The target is a DUF3168 domain-containing protein from Aureimonas; the sequence shown may be one domain of it. The binder is a minibinder of 76 residues.

Target sequence: MTSYALALQKAVFDRLQGTIDGSPPVYDSVPIGALTPYVSFGPCDEADDDADCIRAVLIAQQIDVWTSEPGFVQSKRIAGAIRALLHRQIIPFEGATLTDLRVHAIRYLRDADGITSHAAIDLRASVEAE

The site combines an edge of strand with neighbouring helix and loop. The strand residues run from Arg102 to Arg110, the helices contribute Phe72, Lys76 and Arg83, and the loops contribute Pro70, Gly71, His87 and Arg88. It is rich in positive charge, with hydrophobic residues such as Phe72, Ile106 and Leu109 in between.

Starting binder: RYHIRYLRYLNMSEAELAAELRRLVEEVGPEFAAIVEEPDGKYKAVIRLKNGDVFEKVFDSFREAERFLLEVLAGQ

Predicted starting complex, target first:
């Protein structure tokens, strides 16, 4: 991490942990044998978005929801709750100014086992350095 | 590698489209579904089937797109 991606992950973790109905755990590193449902941090991409005299960073953070109840209902419900907590919300952010936060997309997938459902949330953030 | 196909359902109500896609999803199986925010603030619902077919429909709100996908995927 050479920028604000870790600060974003902390802010998102603090926002989500304990706030989603059913209290699915939120993991950075998913433990072996973790029971569904759970939420995990996926790939994170960050890129400079500098303008003259302004240091800015764009971050794309994937958030993964994993469920095993039949159908997509549980994964959609949890992903929808995550969106409500994050999309265009003002959340605490350390060390810089979070100028934009939005859920750009949610993808719903069925694992090859036919049992596990996965929602991949594409969270986008804009951060300006202090 | 699968080809993405775009199919347009002209002259169908939203309910008719959802019912037809639900039958196709039940028959073929979904590879993924998605809701994507468009630059104009609208929301595109996307469904890709395991045979490579792709269906897209734009909604004014996230909730409408979510409701549509829930209906299409109801048997999954």
């Amino acid at each position: 991490m050479t920028s604000y991606a870790l600060a974003l992950q902390k802010a998102v973790f603090d926002r989500l942990q304990g706030t989603i109905d059913g209290s699915p755990p939120v993991y950075d590193s998913v433990p072996i044998g973790a029971l569904t449902p759970y939420v995990s941090f996926g790939p994170c991409d960050e890129a400079d978005d500098d303008a003259d005299c302004i240091r800015a960073v764009l971050i794309a953070q994937q958030i993964d929801v994993w469920t095993s109840e039949p159908g997509f209902v549980q994964s959609k419900r949890i992903a929808g709750a995550i969106r409500a907590l994050l999309h265009r919300q003002i959340i605490p952010f350390e060390g810089a100014t979070l100028t934009d936060l939005r859920v750009h997309a949610i993808r719903y997938l069925r694992d090859a086992d036919g049992i596990t459902s996965h929602a991949a949330i594409d969270l986008r953030a804009s951060v300006e350095a202090e | 590698r699968y080809h993405i196909r775009y199919l347009r359902y002209l002259n169908m109500s939203e309910a008719e489209l959802a019912a037809e896609l639900r039958r196709l999803v039940e028959e073929v199986g979904p590879e993924f579904a998605a809701i994507v925010e468009e630059p104009d603030g609208k929301y595109k619902a996307v469904i890709r089937l395991k045979n490579g077919d792709v269906f897209e429909k734009v909604f004014d709100s996230f909730r409408e797109a979510e409701r549509f996908l829930l209906e299409v995927l109801a048997g999954q």

In the starting model, binder strand 1 (Phe32 to Glu37) lies along the target strand, and binder helix 3 (including Phe62, Leu70 and Leu73) covers Phe72, Lys76, Arg83 and Ile106. Every structure here, and every gain, loss or tie in binding, is a computer's estimate and not a laboratory measurement. "The parent" means the best design so far, which is the starting binder at first.

Q: Is predicted binding to the target enhanced by the F32L variant?

A: No, it is predicted to diminish. Position 32 is on binder strand 1, where the parent's Phe32 packs against target Leu109. With Leu32 the model settles on no reliable placement, so no replacement contact can be read. Leucine is also hydrophobic, so polarity doesn't explain the drop, and neither do the contacts. The parent stays.

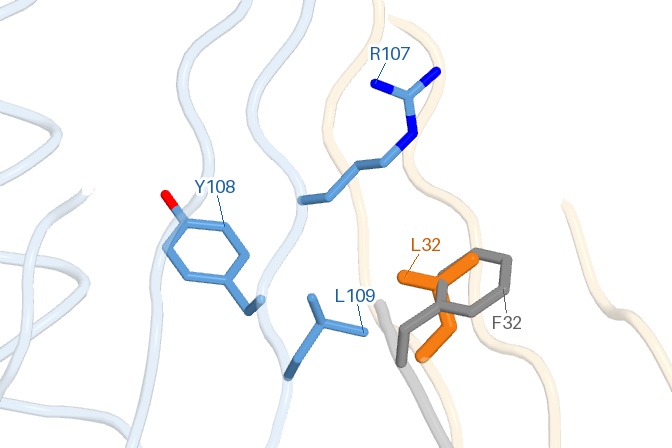
Close-up of F32L, old side chain gray and new one orange, with target residues Arg107, Tyr108 and Leu109 in blue. In every panel, a dashed line is a polar contact in that particular model; the text counts only contacts that most of the models share.

Q: Is A33G something I'd regret ordering, going by predicted binding?

A: Probably; binding is predicted to get much worse. Ala33 is on strand 1, and its backbone hydrogen-bonds with the backbone of target Tyr108. Gly33 has a backbone too, but the model no longer places the binder dependably. A likely reason is that glycine is more flexible and suits a strand less well. The parent stays.

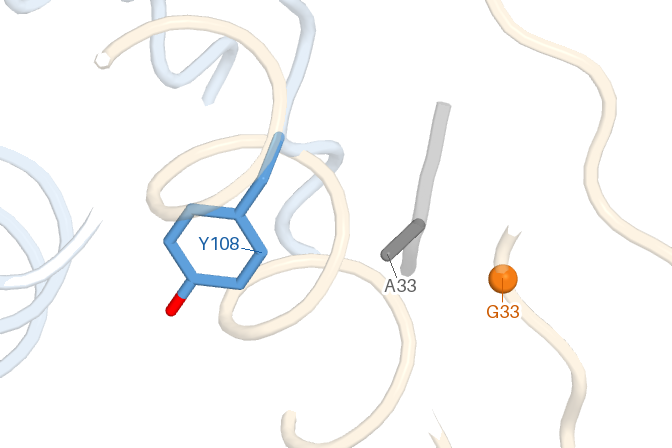
Close-up of A33G, laid onto the parent's pose, with target residue Tyr108.

Q: If A33G and F62L were adopted together, would they be worth keeping for predicted binding?

A: No, binding is predicted to decline sharply with them. Ala33 makes the backbone pairing with target Tyr108, while Phe62, on helix 3, packs on target Arg83 and Ile106. Neither new residue has a contact that can be trusted. A33G alone is already predicted to do great harm, so this pair can't show what F62L adds. The parent stays.

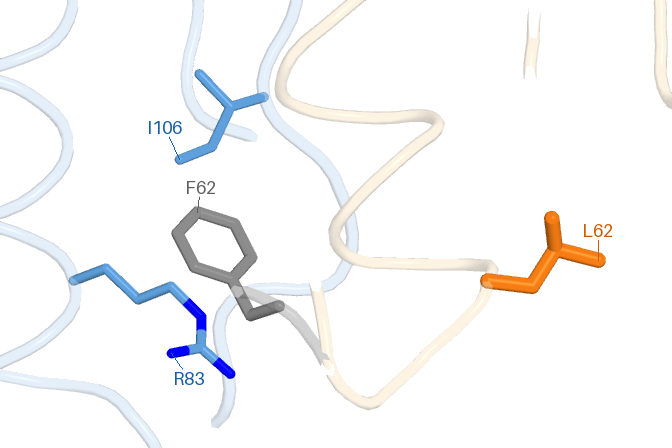
Close-up of F62L, laid onto the parent's pose, with target residues Arg83 and Ile106.

Q: Explain whether the variant with L69A and L70H is predicted to gain or lose affinity compared with the parent.

A: It loses affinity, by a large predicted margin. Both positions are on helix 3. Leu70 packs on target Lys76, and Leu69 only grazes that lysine. With Ala69 and His70 the placement becomes unreliable. Alanine's smaller size may play a part, but the two mutations come together and the blame can't be divided. The parent stays.

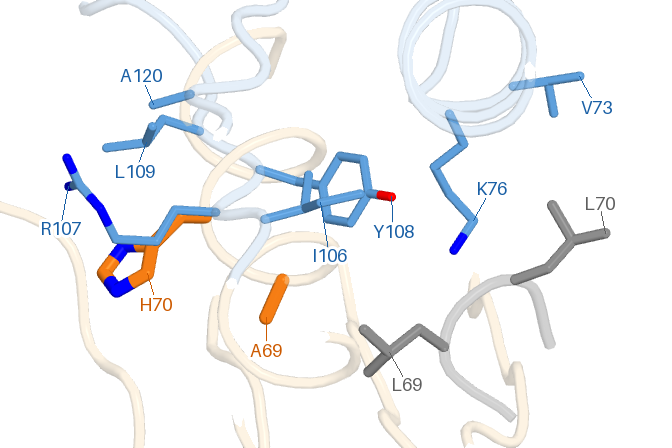
Close-up of L69A and L70H, laid onto the parent's pose, with target residues Val73, Lys76, Ile106, Arg107, Tyr108, Leu109 and Ala120.

Q: Do F62Q and E66W together give this binder better predicted affinity for the target than the parent has?

A: No, much poorer affinity is predicted. Phe62 packs on target Arg83 and Ile106; Glu66, one helical turn along, sits at the fringe of Lys76 and Gly80. The variant has no dependable placement. Polar glutamine is probably a poor stand-in for phenylalanine beside Ile106, though E66W may be as much to blame. The parent stays.

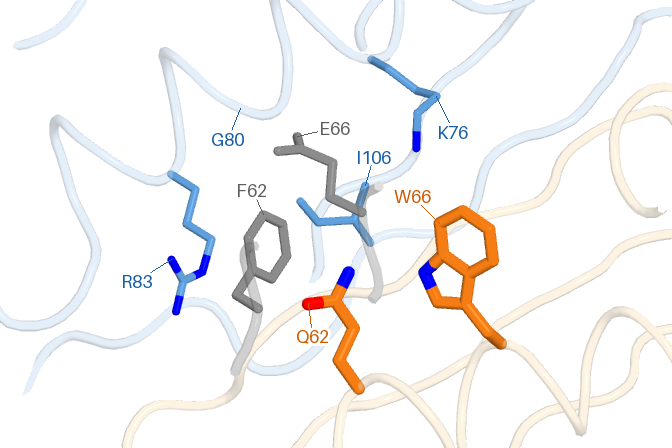
Close-up of F62Q and E66W, laid onto the parent's pose, with target residues Lys76, Gly80, Arg83 and Ile106.

Q: Is the F32M variant worth synthesizing if my goal is tighter predicted binding?

A: Yes, likely worth it; binding is predicted to improve. Met32 packs on target Leu109, just as Phe32 does. Methionine is hydrophobic, which suits a leucine neighbour, and the aromatic ring is evidently not essential in the model. Since the listed contact is unchanged, it doesn't explain the gain. F32M is carried forward, and the parent now has Met32.

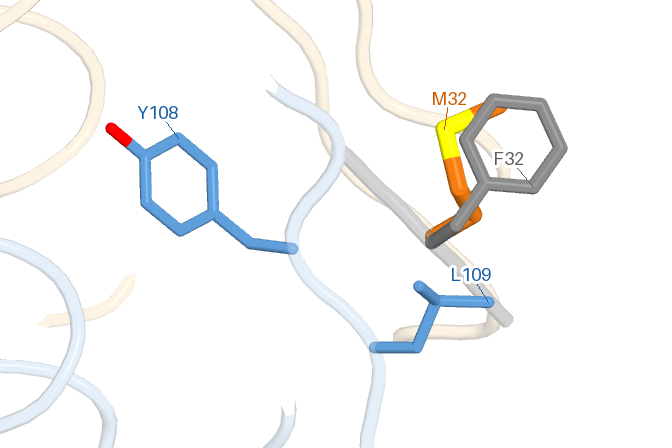
Close-up of F32M, with target residues Tyr108 and Leu109.

Q: Is predicted binding to the target enhanced by the V36I variant?

A: No, it is predicted to diminish greatly. Val36, on strand 1, packs on target Ala105. In the variant the whole pose shifts, Ile36 holds no lasting contact with the target, and Leu70 loses its packing on Lys76. Valine and isoleucine are so alike that their chemistry gives no clear reason for the shift. The parent stays.

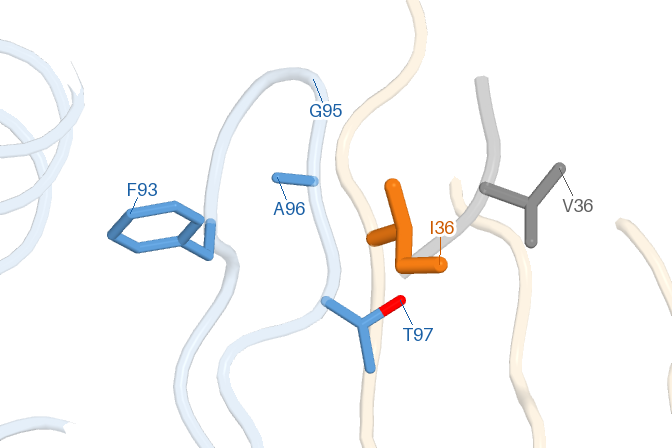
Close-up of V36I, with the parent laid onto the variant's pose and target residues Phe93, Gly95, Ala96 and Thr97.

Q: Is E37N something I'd regret ordering, going by predicted binding?

A: Probably; binding is predicted to get much worse. Glu37, at the end of strand 1's contact with the target, forms salt bridges with Arg88 and Arg102 and pairs backbone to backbone with His104. In the variant the binder sits elsewhere, and Asn37 pairs through its backbone with Phe93 and Gly95. Asparagine has no charge to offer the two arginines, which probably matters. The parent stays.

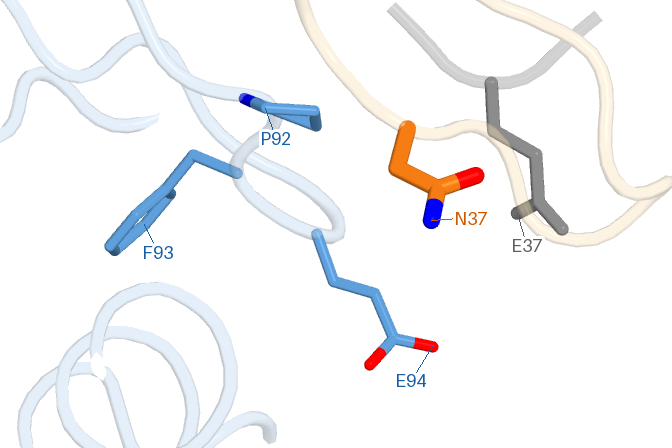
Close-up of E37N, with the parent laid onto the variant's pose and target residues Pro92, Phe93 and Glu94.

Q: If A34W were adopted, would it be worth keeping for predicted binding?

A: No, binding is predicted to decline sharply with it. Ala34 is a small strand 1 residue that packs on target Arg107. With Trp34 no trustworthy placement emerges. The likely problem is size, since tryptophan is far bulkier than alanine. The parent stays.

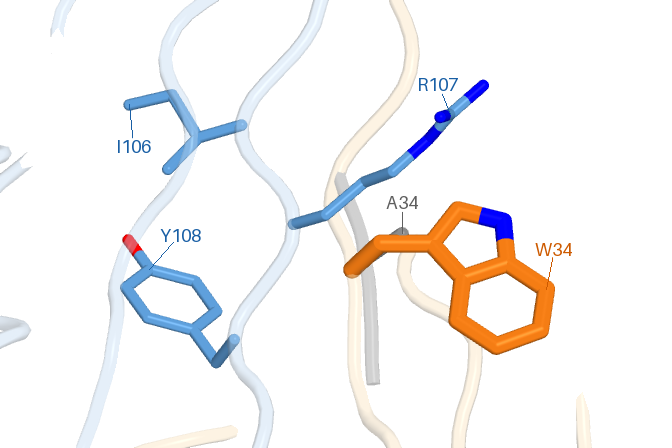
Close-up of A34W, with target residues Ile106, Arg107 and Tyr108.

Q: Explain whether the E66I variant is predicted to gain or lose affinity compared with the parent.

A: It loses affinity, according to the prediction. Glu66, on helix 3, lies at the edge of target Lys76 and Gly80. In the variant the binder takes up a different pose, and Ile66 has no lasting contact with the target. Isoleucine gives up a negative charge near a positive lysine, a plausible reason for the loss. The parent stays.

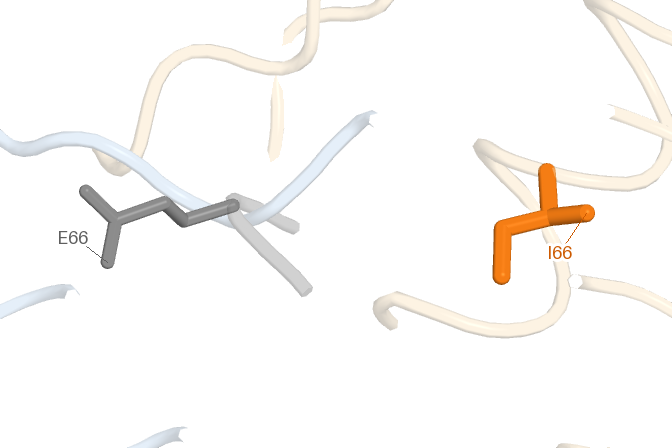
Close-up of E66I, with the parent laid onto the variant's pose; no target residue is near enough to be drawn.

Q: Do V36I and L70D together give this binder better predicted affinity for the target than the parent has?

A: Yes, better affinity is predicted. Ile36 packs on target Ala105, as Val36 does. At position 70, the leucine's packing on Lys76 gives way to a salt bridge between Asp70 and that same lysine. Opposite charges make this a sensible match, but the trial alone doesn't say which mutation brings the gain. Both are carried forward, so the parent now has Met32, Ile36 and Asp70.

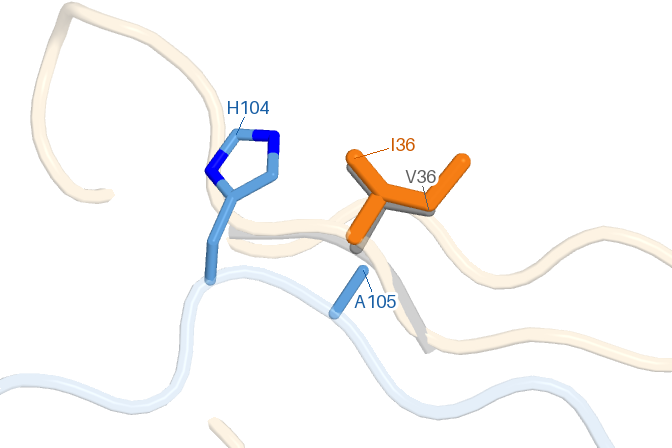
Close-up of V36I, with target residues His104 and Ala105.

Q: Is the F62S variant worth synthesizing if my goal is tighter predicted binding?

A: No, it probably binds much worse. Phe62 packs on target Arg83 and Ile106. Ser62 hydrogen-bonds to Arg83 instead, and the packing is gone. Serine is small and polar, so the new bond probably doesn't make up for the lost hydrophobic contact. The parent stays.

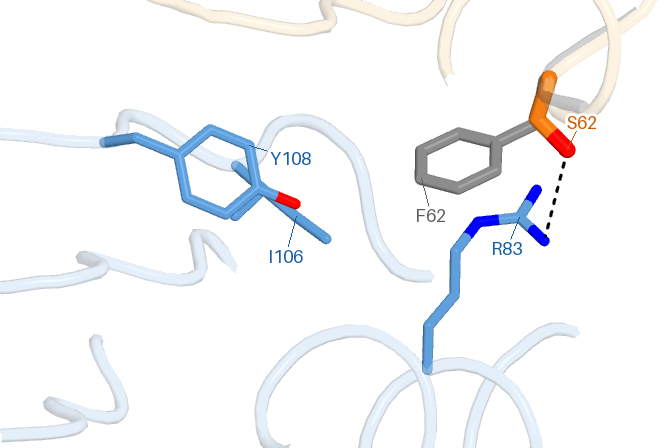
Close-up of F62S, with target residues Arg83, Ile106 and Tyr108.

Q: Is predicted binding to the target enhanced by the F62R variant?

A: No, it is predicted to diminish greatly. The same Phe62 packing on Arg83 and Ile106 is at stake, and with Arg62 the model finds no dependable placement. Putting a positive side chain near the target's own Arg83 invites repulsion, a likely contributor. The parent stays.

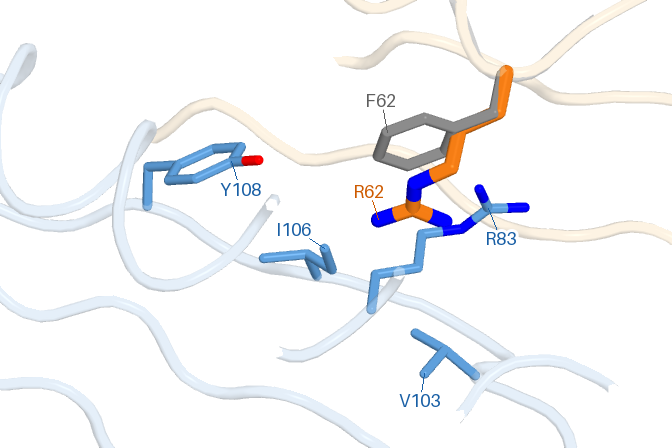
Close-up of F62R, laid onto the parent's pose, with target residues Arg83, Val103, Ile106 and Tyr108.

Q: Is I36V something I'd regret ordering, going by predicted binding?

A: Not really; binding is predicted to be about unchanged. Val36 packs on target Ala105 just as Ile36 does; both are hydrophobic and similar in size. This trial also separates an earlier pair: with Asp70 in place, either residue at 36 serves about equally, so L70D probably accounts for most of that gain. The parent stays, with Ile36.

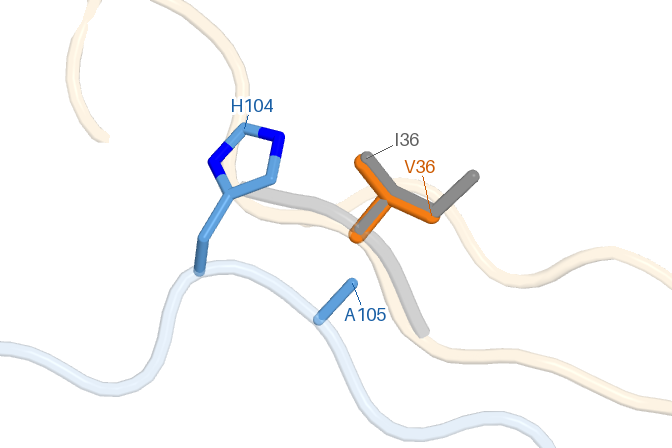
Close-up of I36V, with target residues His104 and Ala105.

Q: If F62L were adopted, would it be worth keeping for predicted binding?

A: No, binding is predicted to decline sharply with it. Leu62 still packs on target Arg83 but no longer on Ile106. Elsewhere, binder Pro30 gains packing on Phe72, while Glu37 loses its salt bridge with Arg102 and its packing on His104. Leucine is hydrophobic but smaller than phenylalanine and has no ring, which may be why it falls short. The parent stays.

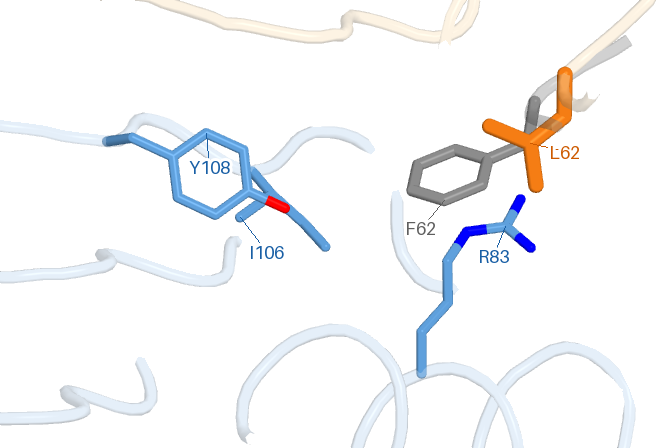
Close-up of F62L, with target residues Arg83, Ile106 and Tyr108.

Q: Explain whether the I36P variant is predicted to gain or lose affinity compared with the parent.

A: It loses affinity, by a large predicted margin. Ile36 packs on target Ala105 from the middle of the pairing strand. With Pro36 the placement can't be relied on. Proline lacks the backbone N-H that strands use for pairing, so it probably disrupts this one. The parent stays.

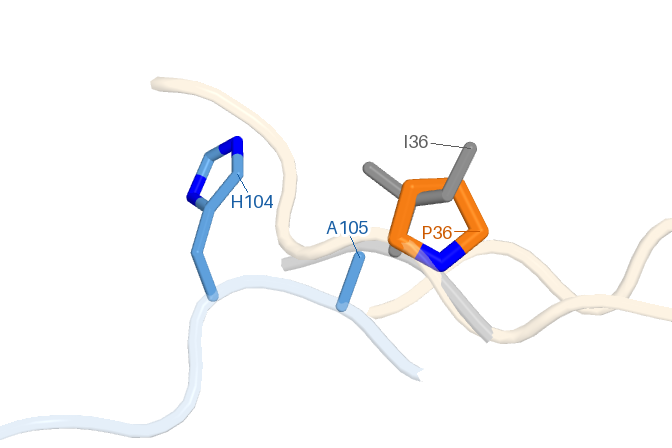
Close-up of I36P, with target residues His104 and Ala105.

Q: Do I36L and L73Y together give this binder better predicted affinity for the target than the parent has?

A: No, much poorer affinity is predicted. Ile36 packs on target Ala105, and Leu73, near the end of helix 3, lightly touches Phe72. With Leu36 and Tyr73 no reliable contacts remain to be read. Both replacements can still make hydrophobic contact, so the cause is unclear, as is each mutation's share. The parent stays.

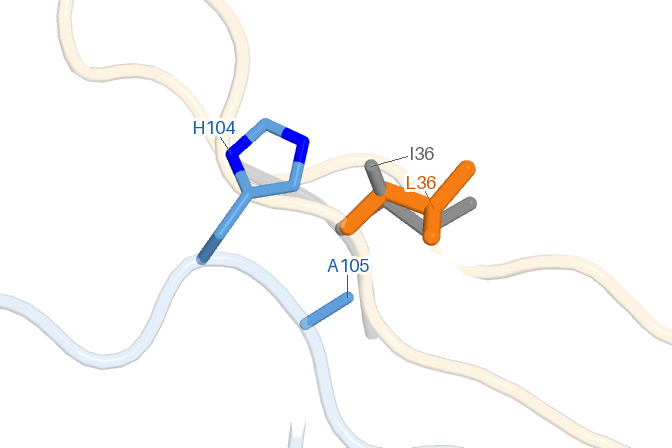
Close-up of I36L, with target residues His104 and Ala105.

Q: Is the variant with E37A and D70M worth synthesizing if my goal is tighter predicted binding?

A: No, it probably binds much worse. Glu37 bridges to target Arg88 and Arg102, pairs by backbone with His104 and packs on it; Asp70 bridges to Lys76. With Ala37 and Met70 the model has no dependable placement. The variant removes two negative charges facing a positive surface, a likely reason, though the shares can't be separated. The parent stays.

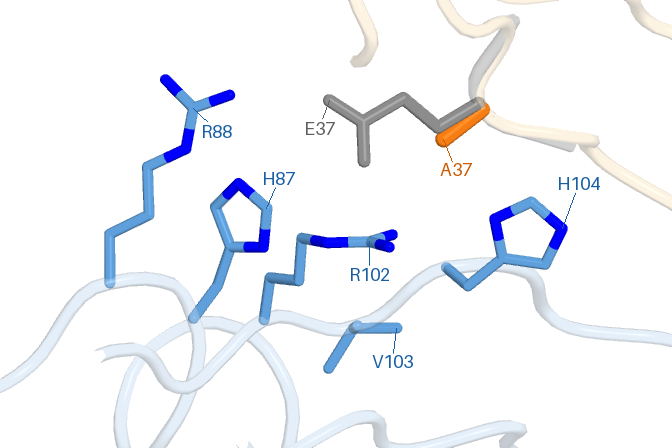
Close-up of E37A, laid onto the parent's pose, with target residues His87, Arg88, Arg102, Val103 and His104.

Q: Is predicted binding to the target enhanced by the E66D variant?

A: Yes, it is predicted to be enhanced. Glu66 only brushes target Lys76, whereas Asp66 forms a salt bridge with it, and binder Leu73 now packs on Phe72. Both acids carry the same charge, so charge alone isn't the difference; the newly formed contacts are the likelier reason. E66D is carried forward.

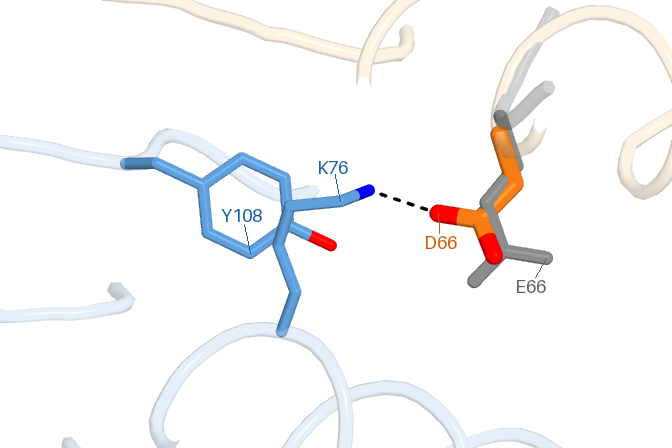
Close-up of E66D, with target residues Lys76 and Tyr108.

This last parent is the best design overall, and it is predicted to bind far better than the starting binder. It differs by four mutations: F32M, V36I, E66D and L70D.

Final binder: RYHIRYLRYLNMSEAELAAELRRLVEEVGPEMAAIIEEPDGKYKAVIRLKNGDVFEKVFDSFREADRFLDEVLAGQ

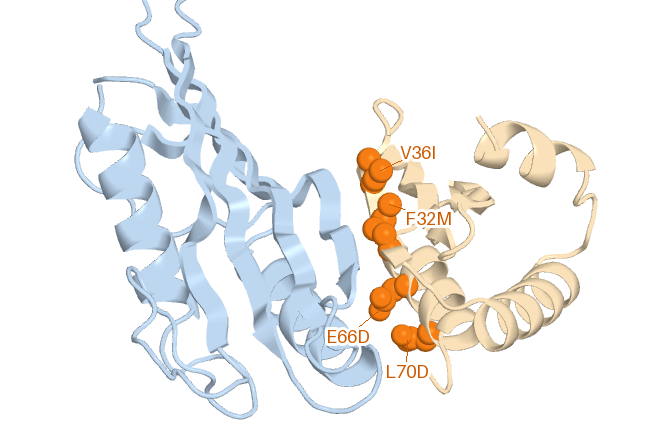
The whole final complex, target pale blue and binder pale orange, with the side chains that differ from the start shown as orange spheres.

What does this target want from a binder? The predictions favor a strand laid along target residues 104 to 109, with a helix beside it.

On the strand, residues 33, 35 and 37 pair by backbone with Tyr108, Ile106 and His104. Glycine at 33 and proline at 36 are best avoided. Position 34 favors something small, judging by tryptophan's poor showing. Position 32 favors methionine over phenylalanine, and phenylalanine over leucine, for reasons the contacts don't reveal. Position 36 accepts valine or isoleucine about equally once Asp70 is present; leucine there was tried only alongside another change. Position 37 favors glutamate, facing Arg88 and Arg102. Asparagine does much worse, and alanine was tried only in a pair.

On the helix, position 62 favors phenylalanine against Arg83 and Ile106. Leucine, serine and arginine each fall far short alone, and glutamine does so in a pair. Positions 66 and 70 favor aspartate, each bridging to Lys76. At 66, isoleucine is worse than glutamate; at 70, histidine and methionine appear only in losing pairs, so their own effects stay uncertain. Leu69 and Leu73 pack on Tyr108 and Phe72 in the final model, but neither was tested alone.

The broad lesson, as far as the predictions go, is to keep the strand pairing intact, keep a large aromatic residue at 62, and meet the target's positive charges with well-placed acids.